Biochemist: The starting design is a nanobody against an SCP2 domain-containing protein from Chloroflexota.

The target is: MADIVPYLERIRAHFELPETREAFRGFARTIQFIITDLRRNFVLSIAQDGSATLTEETLPQPDITFTTSSDTLAGILDGTVNPQLALITRKLKVSGKMEDLAKLQKLF

The nanobody is: QLQLVESGGGLVQAGGSMRLSCAASGSIIKYIMGWHRQAPGKQRELVAAINRGGIYYDDSVKGRFTISRDNTKNTVYLQMNSLKVEDTAVYYCARLERPLLGTYYWGQGTQVTVSS

Predicted starting complex, target first:
């Protein structure tokens, strides 16, 4: 098991970069992370201006949900797990409305 | 419209080898290409995948199967060694189009039958 809080904070902190904030400007969405092995949930809340906050909570209707293990998430951020391969092998699962996923897909 | 055409399947004895090919009508270089299989009465499962950043194998085929690609021919290969009866399935080539949406192009499939 990996301590995932520093990894999730690295994601949040990336939204302090000007290029990240500009790319996500207008994408006001909530992204829930379900960390299955730790049984902990986190929410990245992206504001209209492209800034983001991170909270440990469970939303009943987040816009986008990622479901994964702590080791998979850590591996993705450390570069030892390919995120697209994690998706195809279902080690990383994603759900949400098709229009929201399509918008997120275009940003990357 | 992308087309994926698998070839190379057939009948082989257990312990034998077989090589599958997947010819794509378009570029494969920027995409995840995968081999999936579906045995009778079972769900389609990922066997192996390849992109610029790496290769994946299902645990059931690790050490026996090798995925590779030729980007100039837009072709993906699956070398299958030490075949087992449980490897019997229809094998499908796939190109992952939109990872977050789970959208693939699929080939028509090629039958692999392993006899004991």
């Amino acid at each position: 098991m990996a301590d995932i809080v520093p990894y999730l904070e690295r994601i949040r902190a990336h939204f302090e970069l000007p290029e990240t904030r500009e790319a996500f400007r207008g994408f006001a969405r909530t992204i829930q992370f379900i960390i299955t092995d730790l049984r902990r949930n986190f929410v990245l809340s992206i504001a209209q201006d492209g800034s983001a906050t991170l909270t440990e909570e469970t939303l009943p209707q987040p816009d986008i949900t990622f479901t994964t293990s702590s080791d998979t998430l850590a591996g993705i951020l450390d570069g030892t797990v390919n995120p697209q391969l994690a998706l195809i092998t279902r080690k990383l699962k994603v759900s949400g409305k098709m229009e929201d996923l399509a918008k997120l897909q275009k940003l990357f | 419209q992308l087309q994926l055409v698998e070839s190379g399947g057939g009948l082989v004895q257990a312990g034998g080898s077989m090589r599958l090919s997947c010819a794509a009508s378009g570029s494969i270089i920027k995409y995840i290409m995968g081999w999936h299989r579906q045995a009778p009465g079972k769900q389609r499962e990922l066997v192996a995948a390849i992109n610029r950043g790496g290769i994946y194998y299902d645990d059931s085929v690790k050490g026996r199967f090798t995925i590779s690609r030729d980007n100039t021919k837009n072709t993906v290969y699956l070398q299958m060694n030490s075949l087992k009866v449980e490897d019997t399935a229809v094998y499908y080539c796939a190109r992952l189009e939109r990872p977050l949406l789970g959208t693939y192009y699929w080939g028509q499939g090629t039958q692999v039958t392993v006899s004991s």

How does it sit?

Structural biologist: Its CDR3 loop puts P99 against target Q84, L100 against target F66, L104 and Q105, and L101 against target L101 and A102. Binder I32, L46, Y56 and Y104 cover the target's helical stretch from Q84 to T89. Numbering is sequential along each chain, with no antibody scheme. All the structures and outcomes here are computed predictions about the interface, not measurements.

Biochemist: Call the best design so far the template. The first round is Y56R, in CDR2, where the tyrosine rests on target T89. Would the binder lose grip?

Structural biologist: Yes, its predicted grip loosens. No reliable pose emerges, but a flexible, charged arginine may cover the threonine less well than a ring.

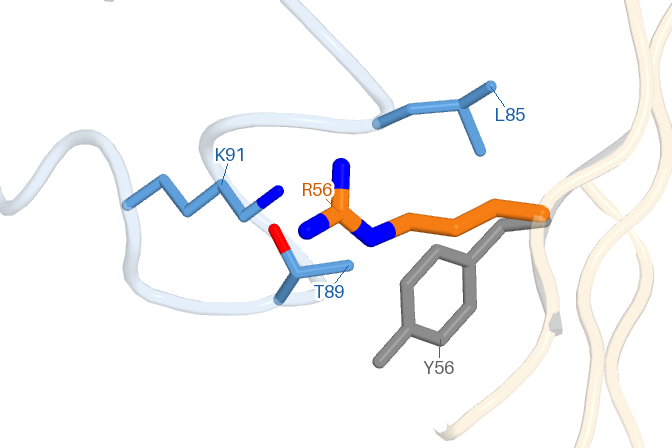
Y56R overlaid on the template's pose, with the old side chain gray, the new one orange, and target L85, T89 and K91 blue. Throughout, dashed lines are the polar contacts of just the one model drawn; the text follows the consensus of the predictions, so the two can differ.

Biochemist: Binder G54 grazes target L85, R98 grazes target Q105, and P99 lies against target Q84. Would G54K, R98H and P99H together hold more firmly?

Structural biologist: No, less firmly, by prediction. The pose is uncertain, and no single replacement can take the blame.

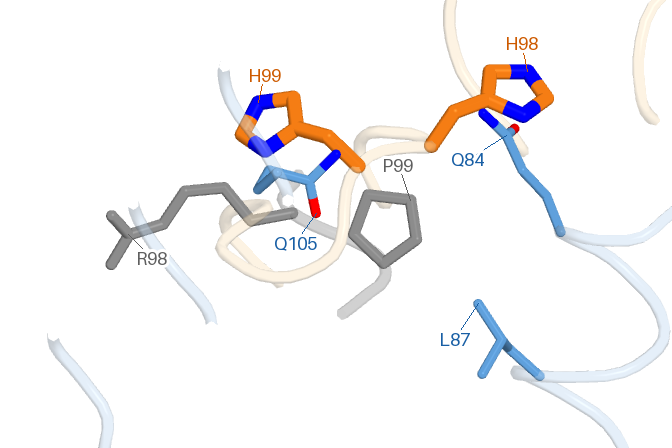
P99H and R98H overlaid on the template's pose, near target Q84, L87 and Q105.

Biochemist: Would P99G alone, at that contact with target Q84, be expected to raise or lower binding?

Structural biologist: Lower it, most likely. There is no dependable pose, but swapping rigid proline for glycine may slacken the loop.

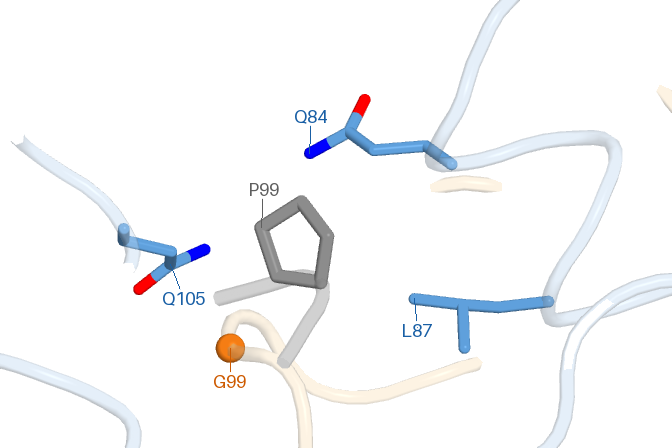
P99G beside target Q84, L87 and Q105.

Biochemist: Gain, loss or no change from G54D, where the CDR2 glycine only brushes target L85?

Structural biologist: A large predicted gain, and this becomes the template. The aspartate rests against target N82 and hydrogen-bonds to it, probably supplying a polar partner that glycine cannot.

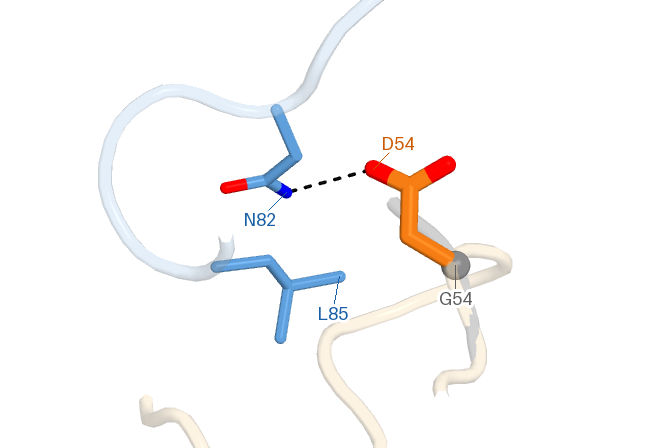
G54D beside target N82 and L85.

Biochemist: Would Y56F, changing the ring on target T89, be preferred over this template?

Structural biologist: No, predicted binding is about equal, so tyrosine stays. Phenylalanine meets target T89 too, suggesting that the hydroxyl adds little.

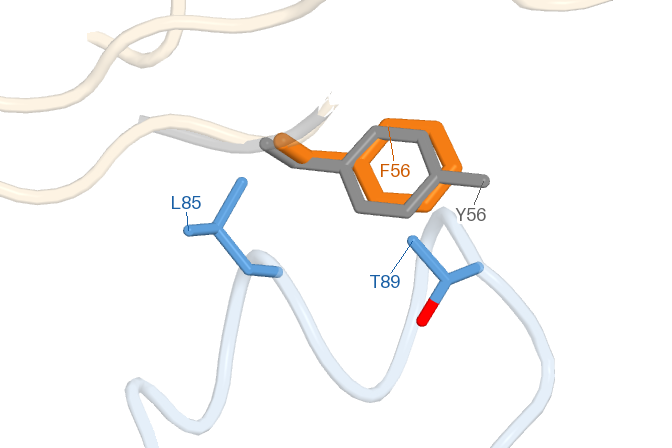
Y56F beside target L85 and T89.

Biochemist: Binder A49, in CDR2, just reaches target L85 and I88. What's A49Y likely to do to binding?

Structural biologist: Likely diminish it greatly. The variant has no trustworthy pose; the ring may be too large for the space alanine occupies.

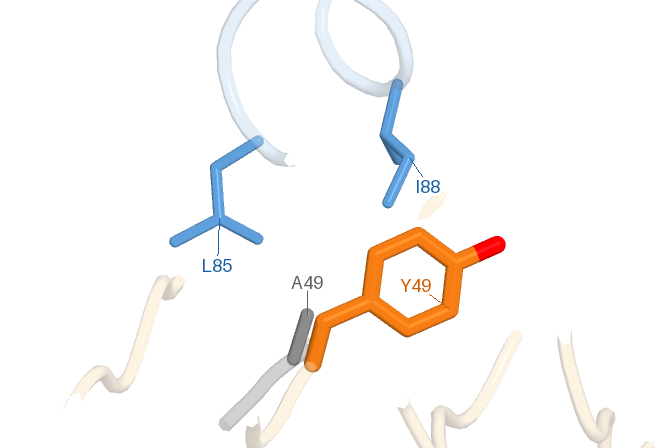
A49Y beside target L85 and I88.

Biochemist: In CDR1, I32 sits against target Q84, L85 and I88. Would I32V lose grip?

Structural biologist: No, its modelled grip tightens, and the replacement is kept. Valine retains target Q84 and L85 but gives up I88. The contacts don't explain the gain, though a smaller hydrophobic group may fit the helix more comfortably.

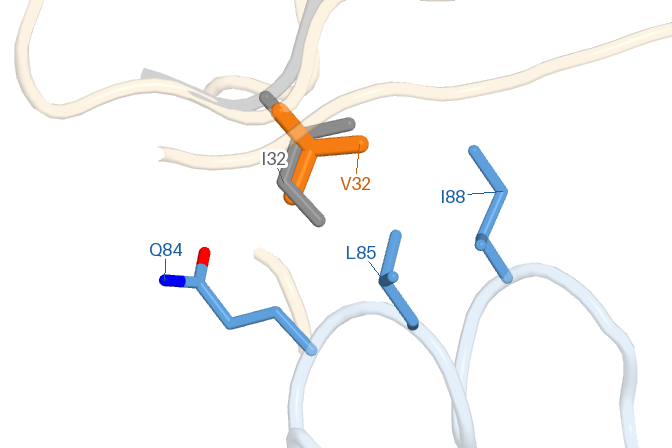
I32V beside target Q84, L85 and I88.

Biochemist: Binder R98 now leans on target Q105. Would R98N hold more firmly?

Structural biologist: No, it is predicted to hold less firmly. Asparagine still meets target Q105, and binder P99 gains that contact too, so the contacts offer no clear reason.

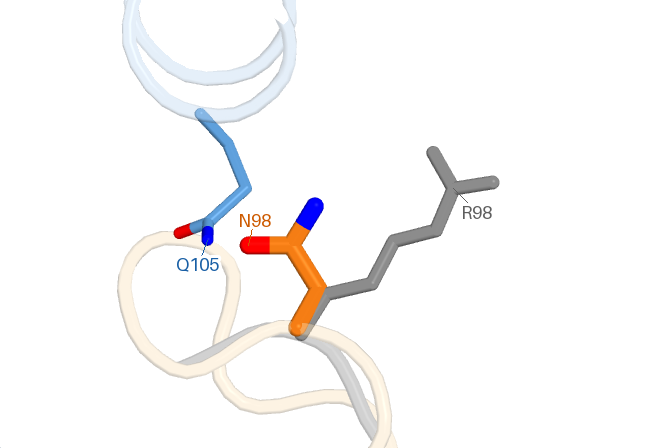
R98N beside target Q105.

Biochemist: Would V32Y, replacing the valine on target Q84 and L85, raise or lower expected binding?

Structural biologist: Lower it sharply. Tyrosine reaches target N82, Q84, L85 and I88, and binder Y56 picks up target L85. But target N82 loses its hydrogen bond with binder N51 and its packing with binder D54. The bulky ring seems to disturb its polar neighbours.

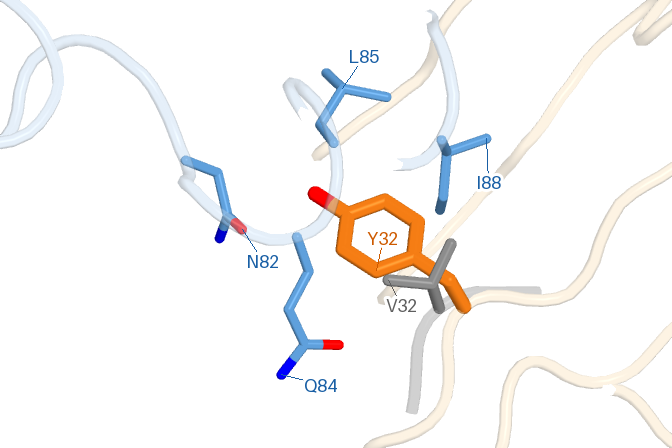
V32Y beside target N82, Q84, L85 and I88.

Biochemist: This round combines N51I, R52G and Y104F. Binder N51 hydrogen-bonds to target N82 and touches target L85, R52 has no lasting contact, and Y104 lies on target I88. Gain, loss or no change?

Structural biologist: A predicted gain, and all three enter the template. I51 keeps target L85 without the hydrogen bond, G52 has no regular partner, and F104 stays on target I88. More hydrophobic side chains may suit this leucine and isoleucine patch, but the credit can't be divided.

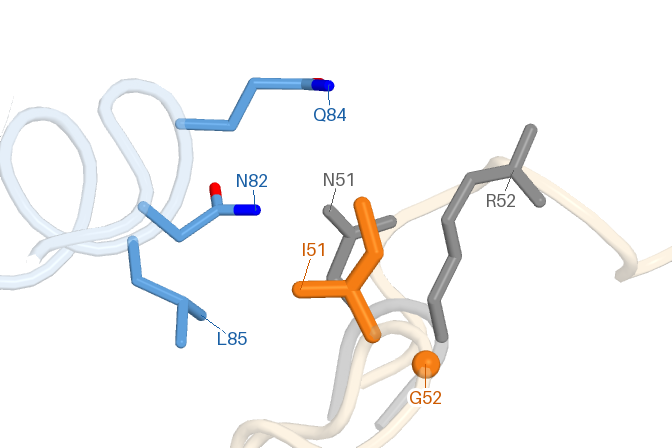
N51I and R52G with target N82, Q84 and L85.

Biochemist: Would P99I, replacing the proline on target Q84, be preferred over the new template?

Structural biologist: No, the template is predicted to bind far better. Isoleucine touches target Q84 and L87 and makes a backbone hydrogen bond to target Q105, while binder V32 loses target L85. Proline's hold on the loop's shape may matter more than added contacts.

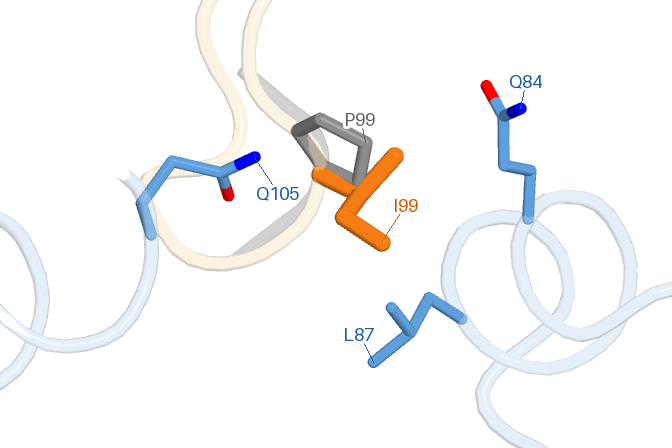
P99I beside target Q84, L87 and Q105.

Biochemist: Binder L96 rests on target I88. Binder L100 meets target F66, L104 and Q105, with a backbone hydrogen bond to the last, and binder L101 covers target L101 and A102. What are L96I, L100F and L101N together likely to do?

Structural biologist: Greatly diminish predicted binding. F100 shifts to target L87, V94 and L101, losing the hydrogen bond. I96 only skims target I88, and N101 only skims target M98. Binder V32 trades target L85 for I88, P99 gains target L87, and F104 loses target I88. The loop appears to reseat, perhaps because altered shapes and a polar amide suit this hydrophobic surface poorly.

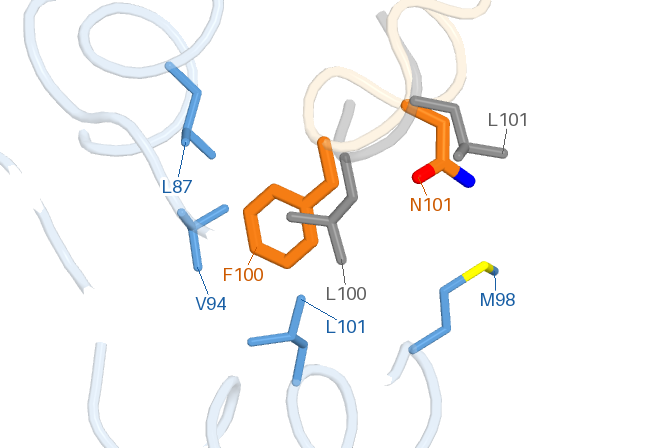
L100F and L101N near target L87, V94, M98 and L101, with the old binder overlaid on the new pose.

Biochemist: Binder K30 has no stable contact, V32 touches target Q84 and L85, and L96 touches target I88. Would K30N, V32Y and L96H together lose grip?

Structural biologist: Yes, the predicted grip loosens greatly, with no credible pose. That fits the earlier V32Y result, though the other replacements may contribute.

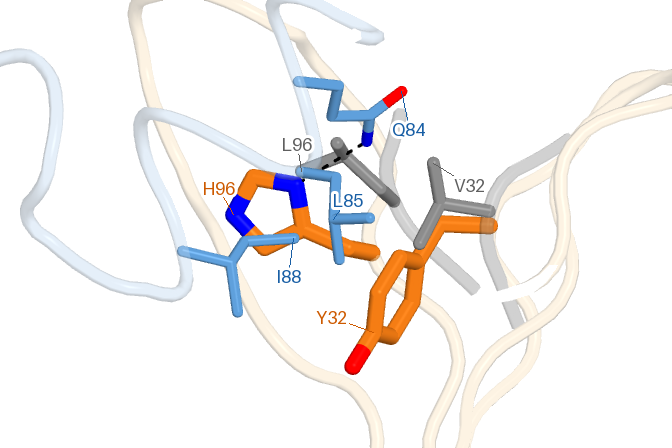
V32Y and L96H with target Q84, L85 and I88.

Biochemist: Take R98T, P99A and L100I, where arginine meets target Q105, proline target Q84, and leucine target F66, L104 and Q105. A firmer hold?

Structural biologist: No, a far weaker one is predicted. T98 keeps its contact, A99 adds target L87, and V32 loses target L85. I100 keeps target L104, Q105 and the backbone hydrogen bond, but exchanges target F66 for L101 and F108. A freer loop and different branching could both matter.

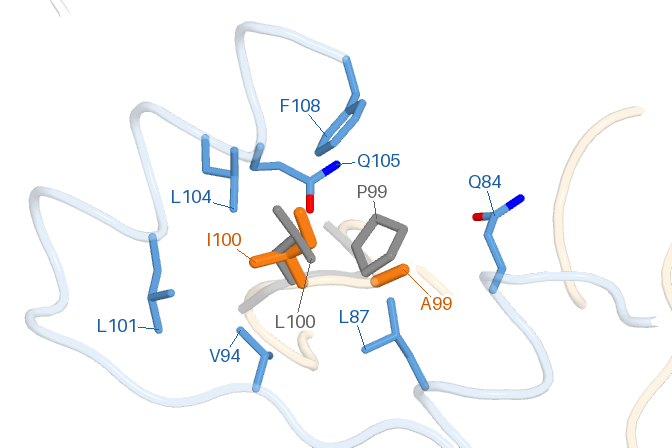
L100I and P99A with target Q84, L87, V94, L101, L104, Q105 and F108.

Biochemist: Binder D54 by now only grazes target N82 and L85, while L96 lies on target I88 and L100 on target F66, L104 and Q105. Would D54G, L96V and L100I raise or lower expected binding?

Structural biologist: Lower it, most likely. G54 just brushes target L85, V96 keeps target I88, and I100 again swaps target F66 for L101 and F108. Binder V32 moves from target L85 to I88, and binder L101 gains target Q105. Undoing G54D plausibly costs something, but this round doesn't isolate it.

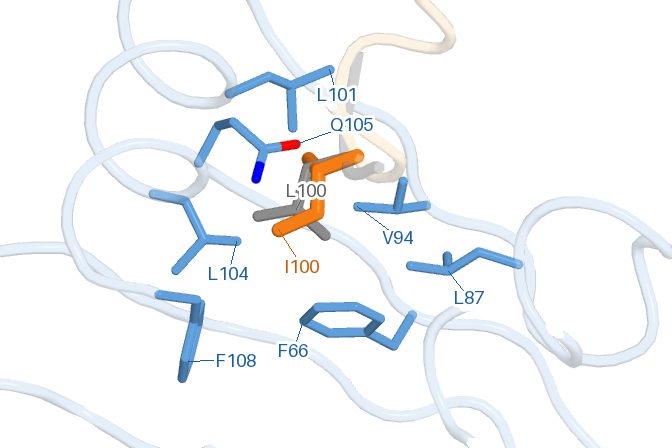
L100I with target F66, L87, V94, L101, L104, Q105 and F108.

Biochemist: Gain, loss or no change from P99N, at the contact with target Q84?

Structural biologist: A large computed loss. Asparagine scarcely reaches target L87 and Q105. Binder V32 and A49 gain target I88, and R98 gains a backbone hydrogen bond to target Q105, but binder L100 loses target F66 and binder L101 loses target A102. Proline probably helps position those leucines.

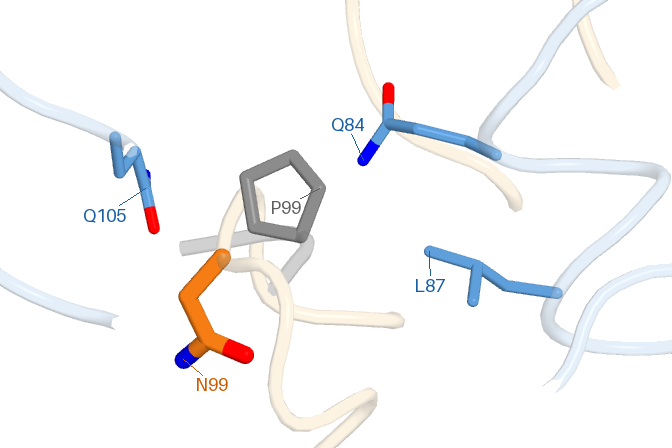
P99N beside target Q84, L87 and Q105.

Biochemist: What's K30N alone likely to do, given that this CDR1 lysine has no consistent target partner?

Structural biologist: Likely nothing, and the template stands. Asparagine finds no partner either, so it probably isn't behind the loss it shares with V32Y and L96H.

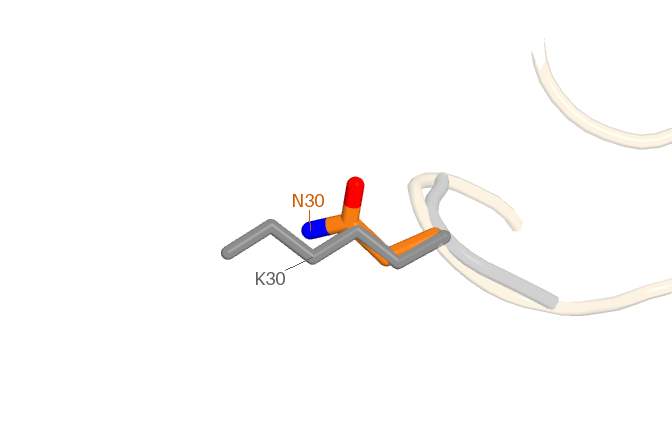
K30N, with no target residue near enough to draw.

Biochemist: Would P99Y, replacing the proline against target Q84, lose grip?

Structural biologist: Yes, its predicted grip loosens greatly. Tyrosine touches target Q84, L87, Q105 and F108, with a backbone hydrogen bond to Q105. Those contacts don't explain the loss, which again suggests loop shape.

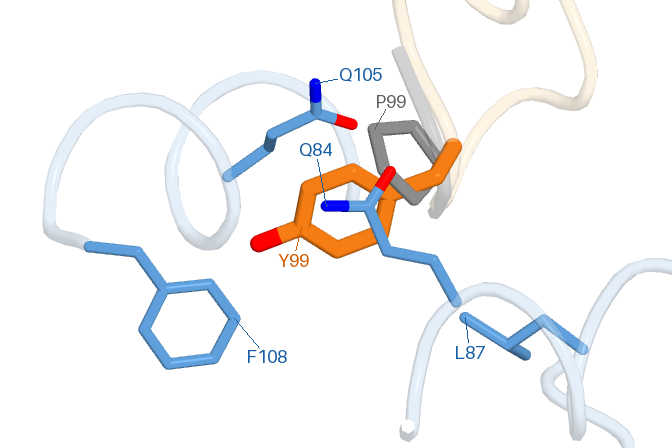
P99Y beside target Q84, L87, Q105 and F108.

Biochemist: Which design comes out best?

Structural biologist: The one carrying I32V, N51I, R52G, G54D and Y104F. It is predicted to bind far better than the start, with a confidently modelled interface.

Its sequence is: QLQLVESGGGLVQAGGSMRLSCAASGSIIKYVMGWHRQAPGKQRELVAAIIGGDIYYDDSVKGRFTISRDNTKNTVYLQMNSLKVEDTAVYYCARLERPLLGTFYWGQGTQVTVSS

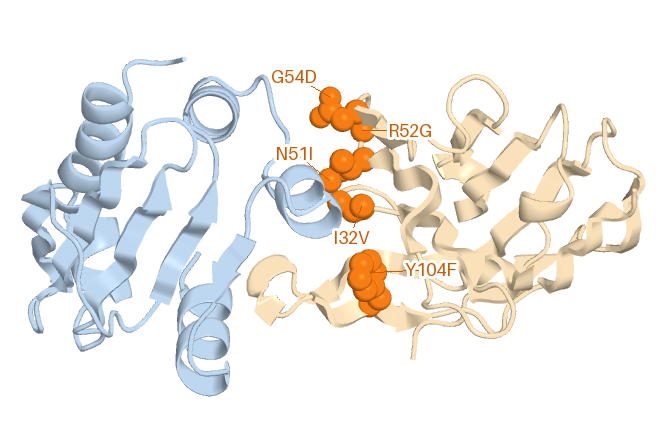
The whole final complex, target pale blue and binder pale orange, with side chains that differ from the start as orange spheres.

Biochemist: So what does this target want from a binder?

Structural biologist: The predictions favor hydrophobic cover for the target stretch from Q84 to T89: a compact V32, aliphatic L46, I51 and L96, and aromatic rings at binder positions 56 and 104. They favor aspartate over glycine at binder position 54, near target N82. In CDR3 they favor R98 against target Q105, P99 against target Q84, and leucines at 100 and 101, reaching target F66 and the helix from target L101 to Q105.

They disfavor tyrosine's bulk at binder positions 32 and 49, arginine at 56, and every replacement tried for P99, even those that touch more of the target.